Designing a minibinder against a DjlA N-terminal domain protein

One glutamate stood out on the target, a co-chaperone DjlA N-terminal domain-containing protein from Idiomarina. It lay where an acidic patch met a leucine-rich hydrophobic surface, and the starting design, a two-helix minibinder of 65 residues, reached it with two arginines and an isoleucine.

Target sequence: MLQKLKTWLSTRVADESDTRPHFGSLDANETLSVILMMEIALADGKFEQSEHDYLVHELKRDFDQAKEAADEIITHAKMHVRDAASLQESTAPLKALAYADKVVLLESLWEVAYADGELDPLEESMLRKLADLLYVDHSDYIRCKLAAQESIG

Starting binder sequence: SNSMRPILLAIMAALIKPIIITRKEIRKIKKKGDDSEESKERLKELEKRLAMLFKILEDVEKDIQ

Predicted complex (target, then binder):
């Protein structure tokens, strides 16, 4: 998951003077990917051992981090996420996604959803909800869906 | 204005792809019908991960509202 978040961020976040945090040897997009994963894991205020073990595995596999470095990165990310000012700072590049970037995001999610040639109603419902929350026009939502269907068939 | 909305939308967007991928892996294992202990343990792990991801998604969606 971390490599996919990094890839998504690298194509959507503009190059700019970088005041974003860097954890250990991670670059800024790798660090933001870990921060977003930690936000997900801490959403209910708890950080369970299974989530910790998952993040260690992802850091080792996707970001080539030794076990000790992974533990330090997780500690820093956990403390960073609990600071509300740091959270706003870390996600500032995501605040002003242009409409076109929102549509490209939706296109990429549709391609994943239809990758095996089957459309699951729950997955379609999640994509429709995201499109509504991003204020993507219904015509662009339908175009993305049809484009993904064509790319498979 | 809602200063948390862009952050919550970013988290929601980051959740959807892992949810879809995890669901597809679960369906693939179930379709295969492999009853080995390795497959059973893998399926249990994926279902735990999916439940965690859906719980987080629900909380994020509620906070966006």
């Amino acid at each position: 998951m971390l490599q996919k978040l990094k890839t998504w961020l690298s194509t959507r976040v503009a190059d700019e003077s970088d005041t974003r945090p860097h954890f250990g040897s991670l670059d800024a997009n790798e660090t933001l990917s870990v921060i977003l994963m930690m936000e997900i894991a801490l959403a209910d205020g708890k950080f369970e051992q299974s989530e910790h073990d998952y993040l260690v595995h992802e850091l080792k596999r996707d970001f080539d981090q030794a076990k000790e470095a992974a533990d330090e990165i997780i500690t820093h990310a956990k403390m960073h996420v609990r600071d509300a000012a740091s959270l706003q700072e870390s996600t500032a590049p995501l605040k002003a996604l242009a409409y076109a970037d929102k549509v490209v995001l939706l296109e990429s999610l549709w391609e994943v959803a239809y990758a095996d040639g089957e459309l699951d109603p729950l997955e379609e419902s999640m994509l429709r909800k995201l499109a509504d929350l991003l204020y993507v026009d219904h015509s662009d939502y339908i175009r993305c869906k049809l484009a993904a269907q064509e790319s498979i068939g | 204005s809602n200063s948390m909305r862009p952050i919550l939308l970013a988290i929601m967007a980051a959740l959807i792809k892992p949810i879809i991928i995890t669901r597809k892996e679960i369906r693939k294992i179930k379709k295969k019908g492999d009853d080995s202990e390795e497959s059973k343990e893998r399926l249990k792990e994926l279902e735990k991960r999916l439940a965690m991801l859906f719980k987080i998604l629900e909380d994020v969606e509620k906070d966006i509202q």

All structures and binding outcomes here were computed by a predictive model, not measured.

That glutamate was Glu123. With Asp116 and Asp120 of the target, it faced Arg23, Lys24 and Arg27 on the binder's first helix, while binder Leu9, Met12, Ile16 and Ile20 followed the hydrophobic surface. Each mutant was made from the current lead, initially the starting design, and compared with it. Substitutions were carried forward only when a mutant became the lead.

The first mutant combined S3G, L15N, R49K and D59N and was predicted to weaken binding. None of the replaced residues had touched the target consistently, and the mutant could not be placed reliably, so the contacts did not explain the loss.

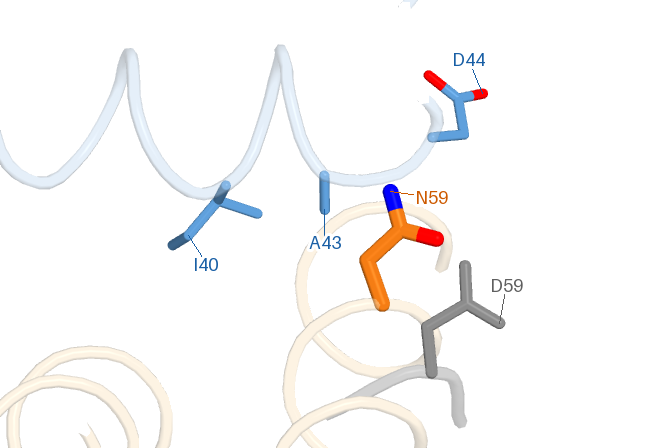
Binder substitution D59N, with the old side chain in gray, the new one in orange, and target Ile40, Ala43 and Asp44 in blue. The close-ups each come from a single predicted structure, whose polar contacts are dashed; some don't hold up in repeat predictions, and the text doesn't count them.

With P18V, R27Y, I56L and E61Y, predicted affinity fell sharply. Binder Arg27 had formed salt bridges with target Asp116, Asp120 and Glu123, and Glu61 on the second helix had paired with target Lys129. No dependable binding mode emerged, plausibly because uncharged tyrosines could not replace those pairings.

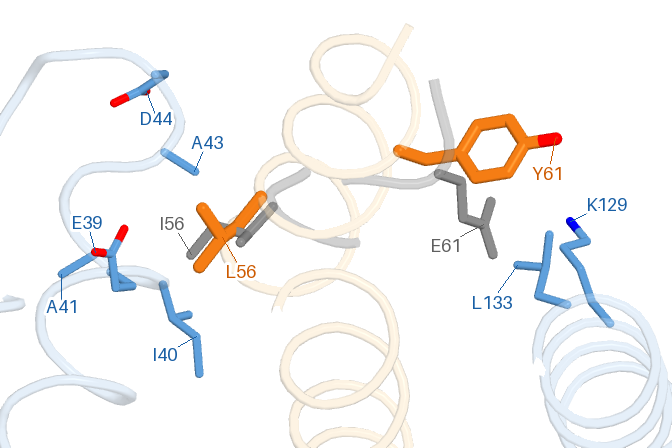
E61Y and I56L overlaid on the earlier pose, with target residues including Ile40, Lys129 and Leu133.

L9R with R27E was expected to reduce affinity greatly. Binder Leu9 had rested against target Leu133 and Leu134, poor company for a charge, while glutamate at position 27 would face the acids that arginine had attracted. Either mismatch could explain why the complex was left uncertain.

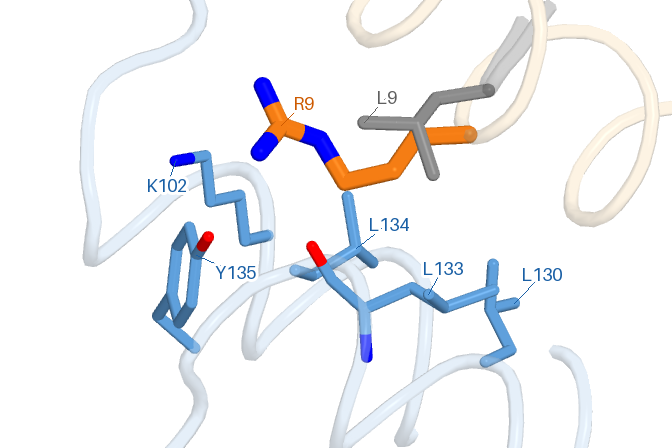
L9R overlaid on the earlier pose, near target Leu130, Leu133 and Leu134.

The set S3V, R5L, I7T and I56K was predicted to impair binding. Of these binder residues, only Arg5 had held a steady contact, a hydrogen bond to the backbone of target Leu133. A leucine side chain cannot donate that bond, but with four substitutions and no trustworthy placement, the cause remained open.

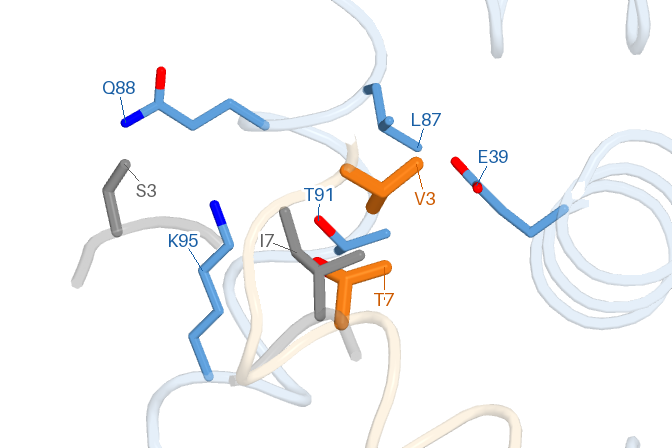
I7T and S3V, with target Glu39, Leu87, Gln88, Thr91 and Lys95.

L9M alone was predicted to destabilize the complex. The binder's leucine had packed against target Leu133 and Leu134, whereas the methionine mutant found no clear position. Hydrophobicity was apparently not enough, and the longer, more flexible chain may have fitted less well.

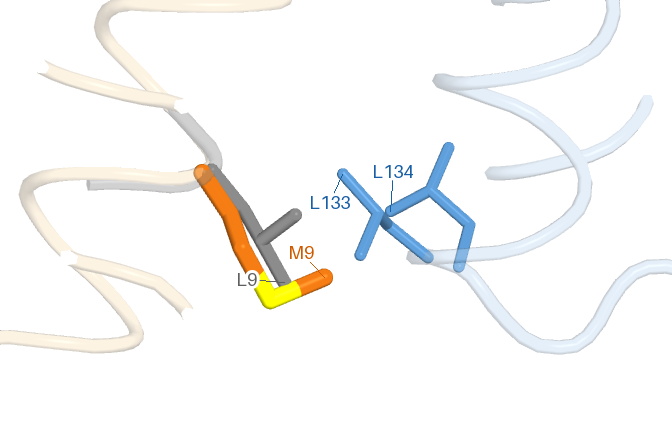
L9M overlaid on the earlier pose, beside target Leu133 and Leu134.

I7L alone was predicted to improve binding. Ile7 on the binder's first helix had lacked a steady partner, but leucine reached target Met1 and Leu5. Elsewhere, binder Ala14 gained contact with target Glu39, and binder Ile56 with target Trp8. Moving the side chain's branch away from the backbone may have suited both the helix and the packing. This mutant became the current lead.

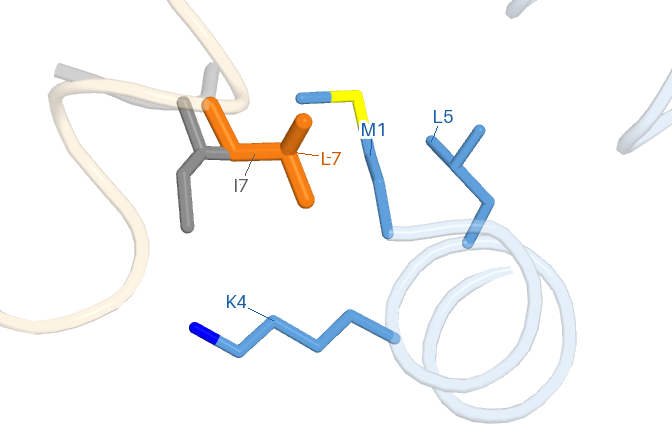
I7L, with the old binder overlaid on the new pose, beside target Met1, Lys4 and Leu5.

R23L was predicted to weaken binding severely. Binder Arg23 had formed salt bridges with target Asp120 and Glu123 while lying against target Leu122. Leucine offered hydrocarbon without charge, and no convincing complex resulted, suggesting that the charge pairing mattered greatly.

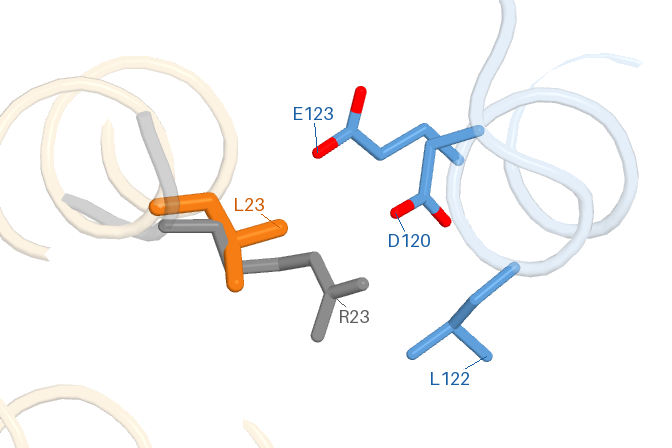
R23L overlaid on the earlier pose, with target Asp120, Leu122 and Glu123.

When R5K, I11L, R23Y and R42M were combined, predicted affinity fell steeply. The mutant, whose placement was unreliable, gave up the charge of binder Arg23 and also altered the residues touching target Leu133 and Leu5. Given the result for R23L, losing that arginine was a likely cause.

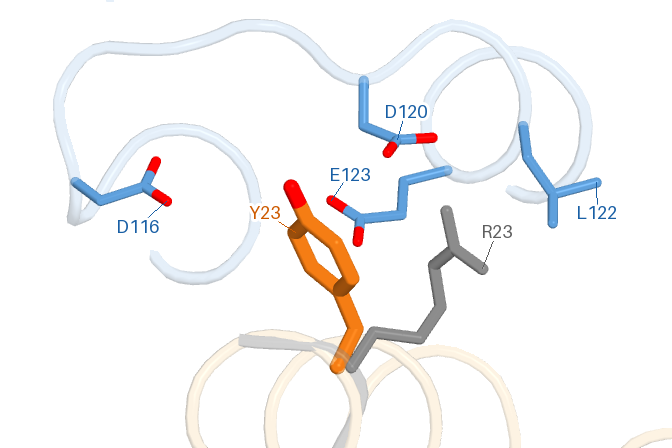
R23Y overlaid on the earlier pose, with target Asp116, Asp120, Leu122 and Glu123.

The pair I20E and I64M was predicted to destabilize the complex greatly. Binder Ile20 had nestled against target Val112, Ala113 and Glu123, and binder Ile64 against target Leu133. The new contacts were uncertain, but glutamate would probably have put a negative charge between nonpolar groups and another acid.

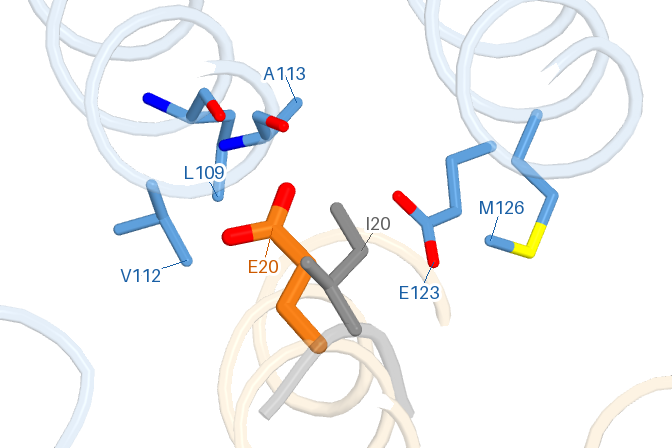
I20E overlaid on the earlier pose, near target Val112, Ala113 and Glu123.

L9V left predicted affinity essentially unchanged. In the current lead, binder Leu9 touched target Leu133, and valine touched both that residue and its neighbor Leu134. Binder Arg5 gained a hydrogen bond to target Tyr135, while binder Ile56 lost target Trp8. A smaller branched side chain thus seemed acceptable, but the lead kept its leucine.

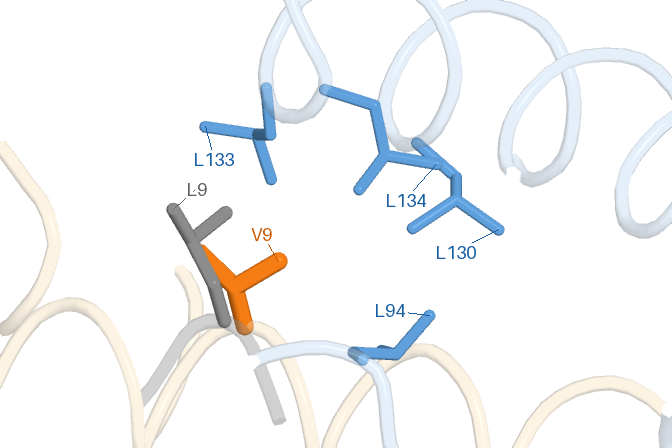
L9V among target Leu94, Leu130, Leu133 and Leu134.

L8R together with R27I was predicted to impair binding severely. Binder Leu8 had packed against target Trp8, and binder Arg27 had served the acidic patch. No reliable arrangement was found, perhaps because charge was added at a hydrophobic contact and removed where it had partners.

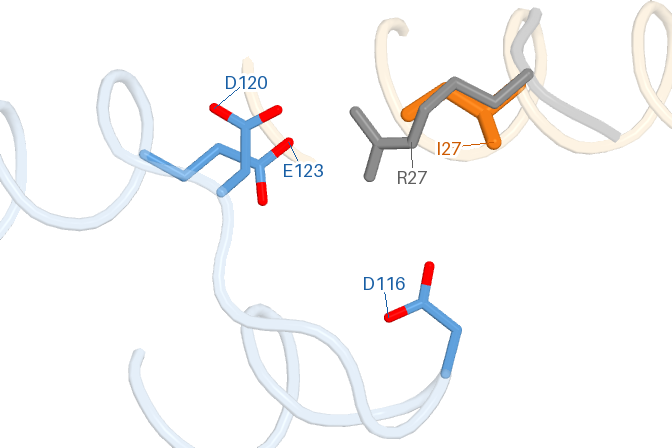
R27I overlaid on the earlier pose, facing target Asp116, Asp120 and Glu123.

The mutant carrying R5L, L9W, A10V and K17M was expected to reduce affinity. Its Trp9 spread across target Trp8, Leu97, Leu105, Leu133 and Leu134, its Val10 met target Leu36 and Leu94, and its Met17 added target Leu109. However, the binder shifted, position 5 lost its hydrogen bond, and binder Met12 left target Lys129 and Leu130. The extra bulk may have made new contacts at the expense of better ones.

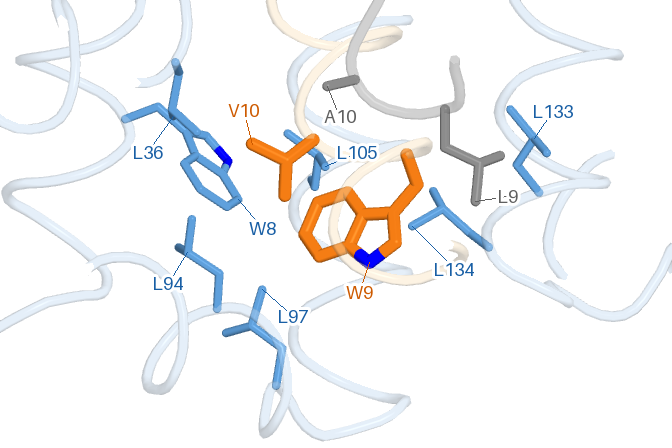
L9W and A10V, with target residues including Trp8, Leu36, Leu94 and Leu133.

With A10G, K24M, F54D and D59H, a large fall in affinity was predicted. Binder Lys24 had formed a hydrogen bond to the backbone of target Ala113 and salt bridges with target Asp116 and Glu123, none of which methionine could supply. Binder Phe54 had covered target Leu122, an unlikely role for aspartate, and glycine may have loosened the first helix. The complex was poorly defined, and these effects could not be separated.

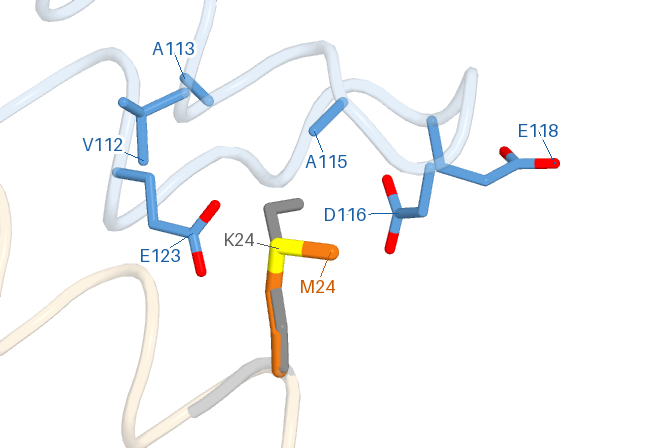
K24M overlaid on the earlier pose, near target Ala113, Asp116 and Glu123.

A14Y with R49D was expected to enhance affinity. Binder Ala14 had touched target Glu39 and Ile40, whereas the tyrosine lay against target Trp8, Leu36 and Ile40. On the binder's second helix, Arg49 had paired with target Glu39. Aspartate instead packed against target Trp8, accepted a hydrogen bond from target Thr11 and formed a salt bridge with target Arg12.

The binder shifted, bringing its Met4 against target Ser50, Glu51 and Tyr54 while giving up some second-helix contacts. Surrounding the target's tryptophan may have driven the gain, although neither substitution was tested alone. Both were carried into the new lead.

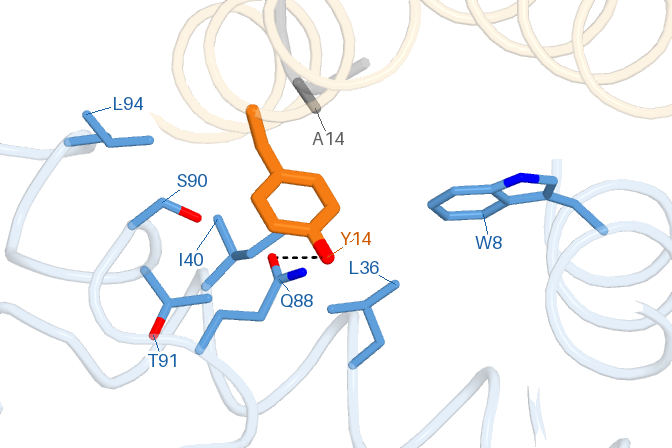
A14Y, with target residues including Trp8, Leu36, Ile40 and Leu94.

With P6N, L7F, P18M and E61I, predicted affinity rose. Binder Leu7 had by now settled against target Ile40, Ala41 and Glu51, and phenylalanine kept these partners while adding target Met37 and Tyr54. Binder Asn6 met target Leu97, and binder Met18 retained proline's contact with target Trp8. Binder Ile61 only grazed target Lys129, so the salt bridge there was dispensable in this combination. The larger ring and the removal of two prolines from a helix were both plausible contributors. This mutant became the current lead.

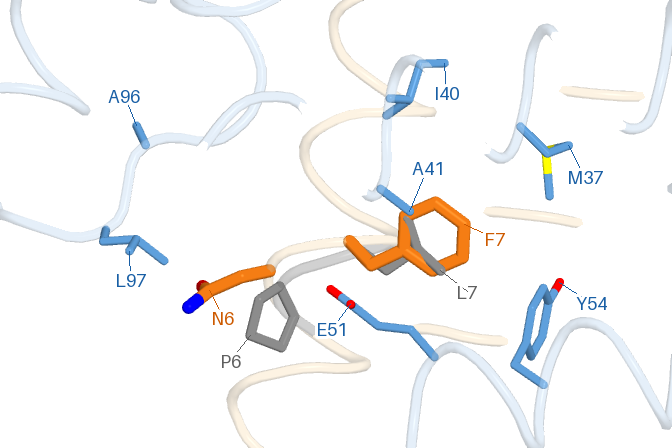
L7F and P6N, with target residues including Met37, Ile40, Tyr54 and Leu97.

The combination F7I, Y14L, D49R and F54M was predicted to weaken binding. Binder Ile7 touched only target Met1, binder Leu14 merely brushed target Leu36, and binder Met54 hardly reached target Leu122 and Met126. Arginine at position 49 had no steady partner. Removing three aromatic rings probably thinned the packing, though the charge reversal could also have contributed.

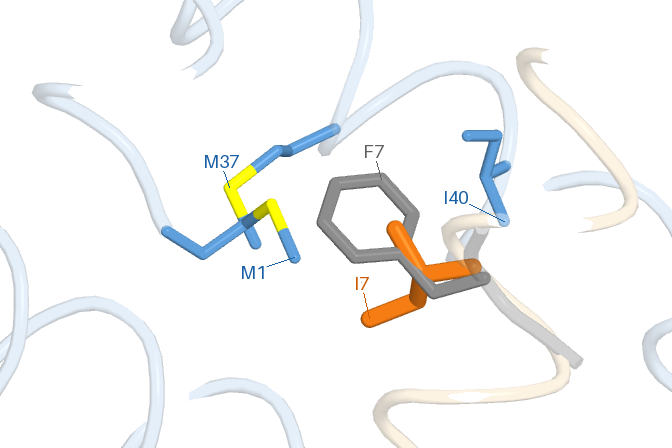
F7I, with the old binder overlaid on the new pose, near target Met1, Met37 and Ile40.

R5P, M18G, I21E and M52R together were predicted to destabilize the complex greatly. Binder position 5 lost target Leu133 and Tyr135, and position 18 lost target Trp8. Binder Arg52 stayed on target Thr7 and Trp8, while position 21 still only skimmed target Val112. Besides shedding contacts, proline and glycine may have unsettled the first helix.

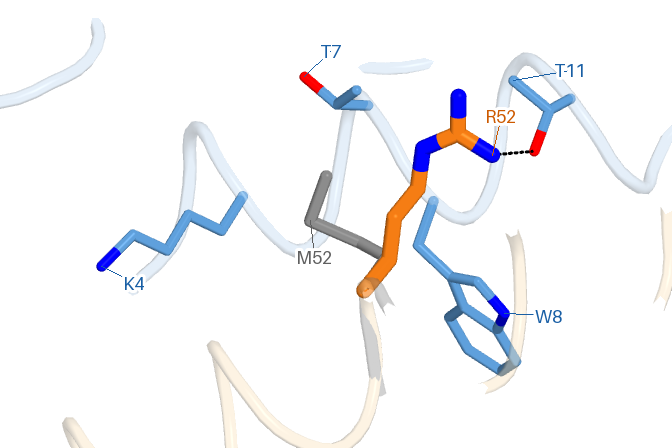
M52R beside target Lys4, Thr7, Trp8 and Thr11.

The best design overall differed from the start by P6N, I7F, A14Y, P18M, R49D and E61I. It was predicted to bind far more strongly than the starting design, with a confidently modelled interface.

Final binder sequence: SNSMRNFLLAIMAYLIKMIIITRKEIRKIKKKGDDSEESKERLKELEKDLAMLFKILEDVIKDIQ

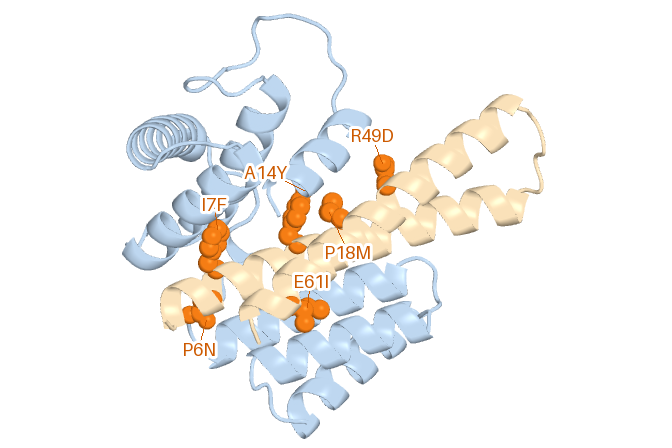
The final complex, with the target in pale blue, the binder in pale orange and the side chains that differ from the start as orange spheres.

The predictions favored a binder whose first helix matched each stretch of the target in turn. At the acidic patch, they favored positive side chains at binder positions 23, 24 and 27, with the only single-substitution evidence coming from Arg23. Along the hydrophobic surface, they favored keeping binder Met12, Ile16 and Ile20, a compact leucine or valine at position 9, and Arg5 as a hydrogen bond donor to the target backbone.

Toward the target's N-terminal helices, the favored combination was binder Phe7 and Tyr14 against target Ile40 and its neighbors, with binder Met18 and Asp49 helping to surround target Trp8, although these arrived in groups. The predictions argued against neutralizing or reversing the binder's basic cluster, putting charges at its hydrophobic contacts, placing long or bulky side chains at position 9, and introducing glycine or proline into its first helix.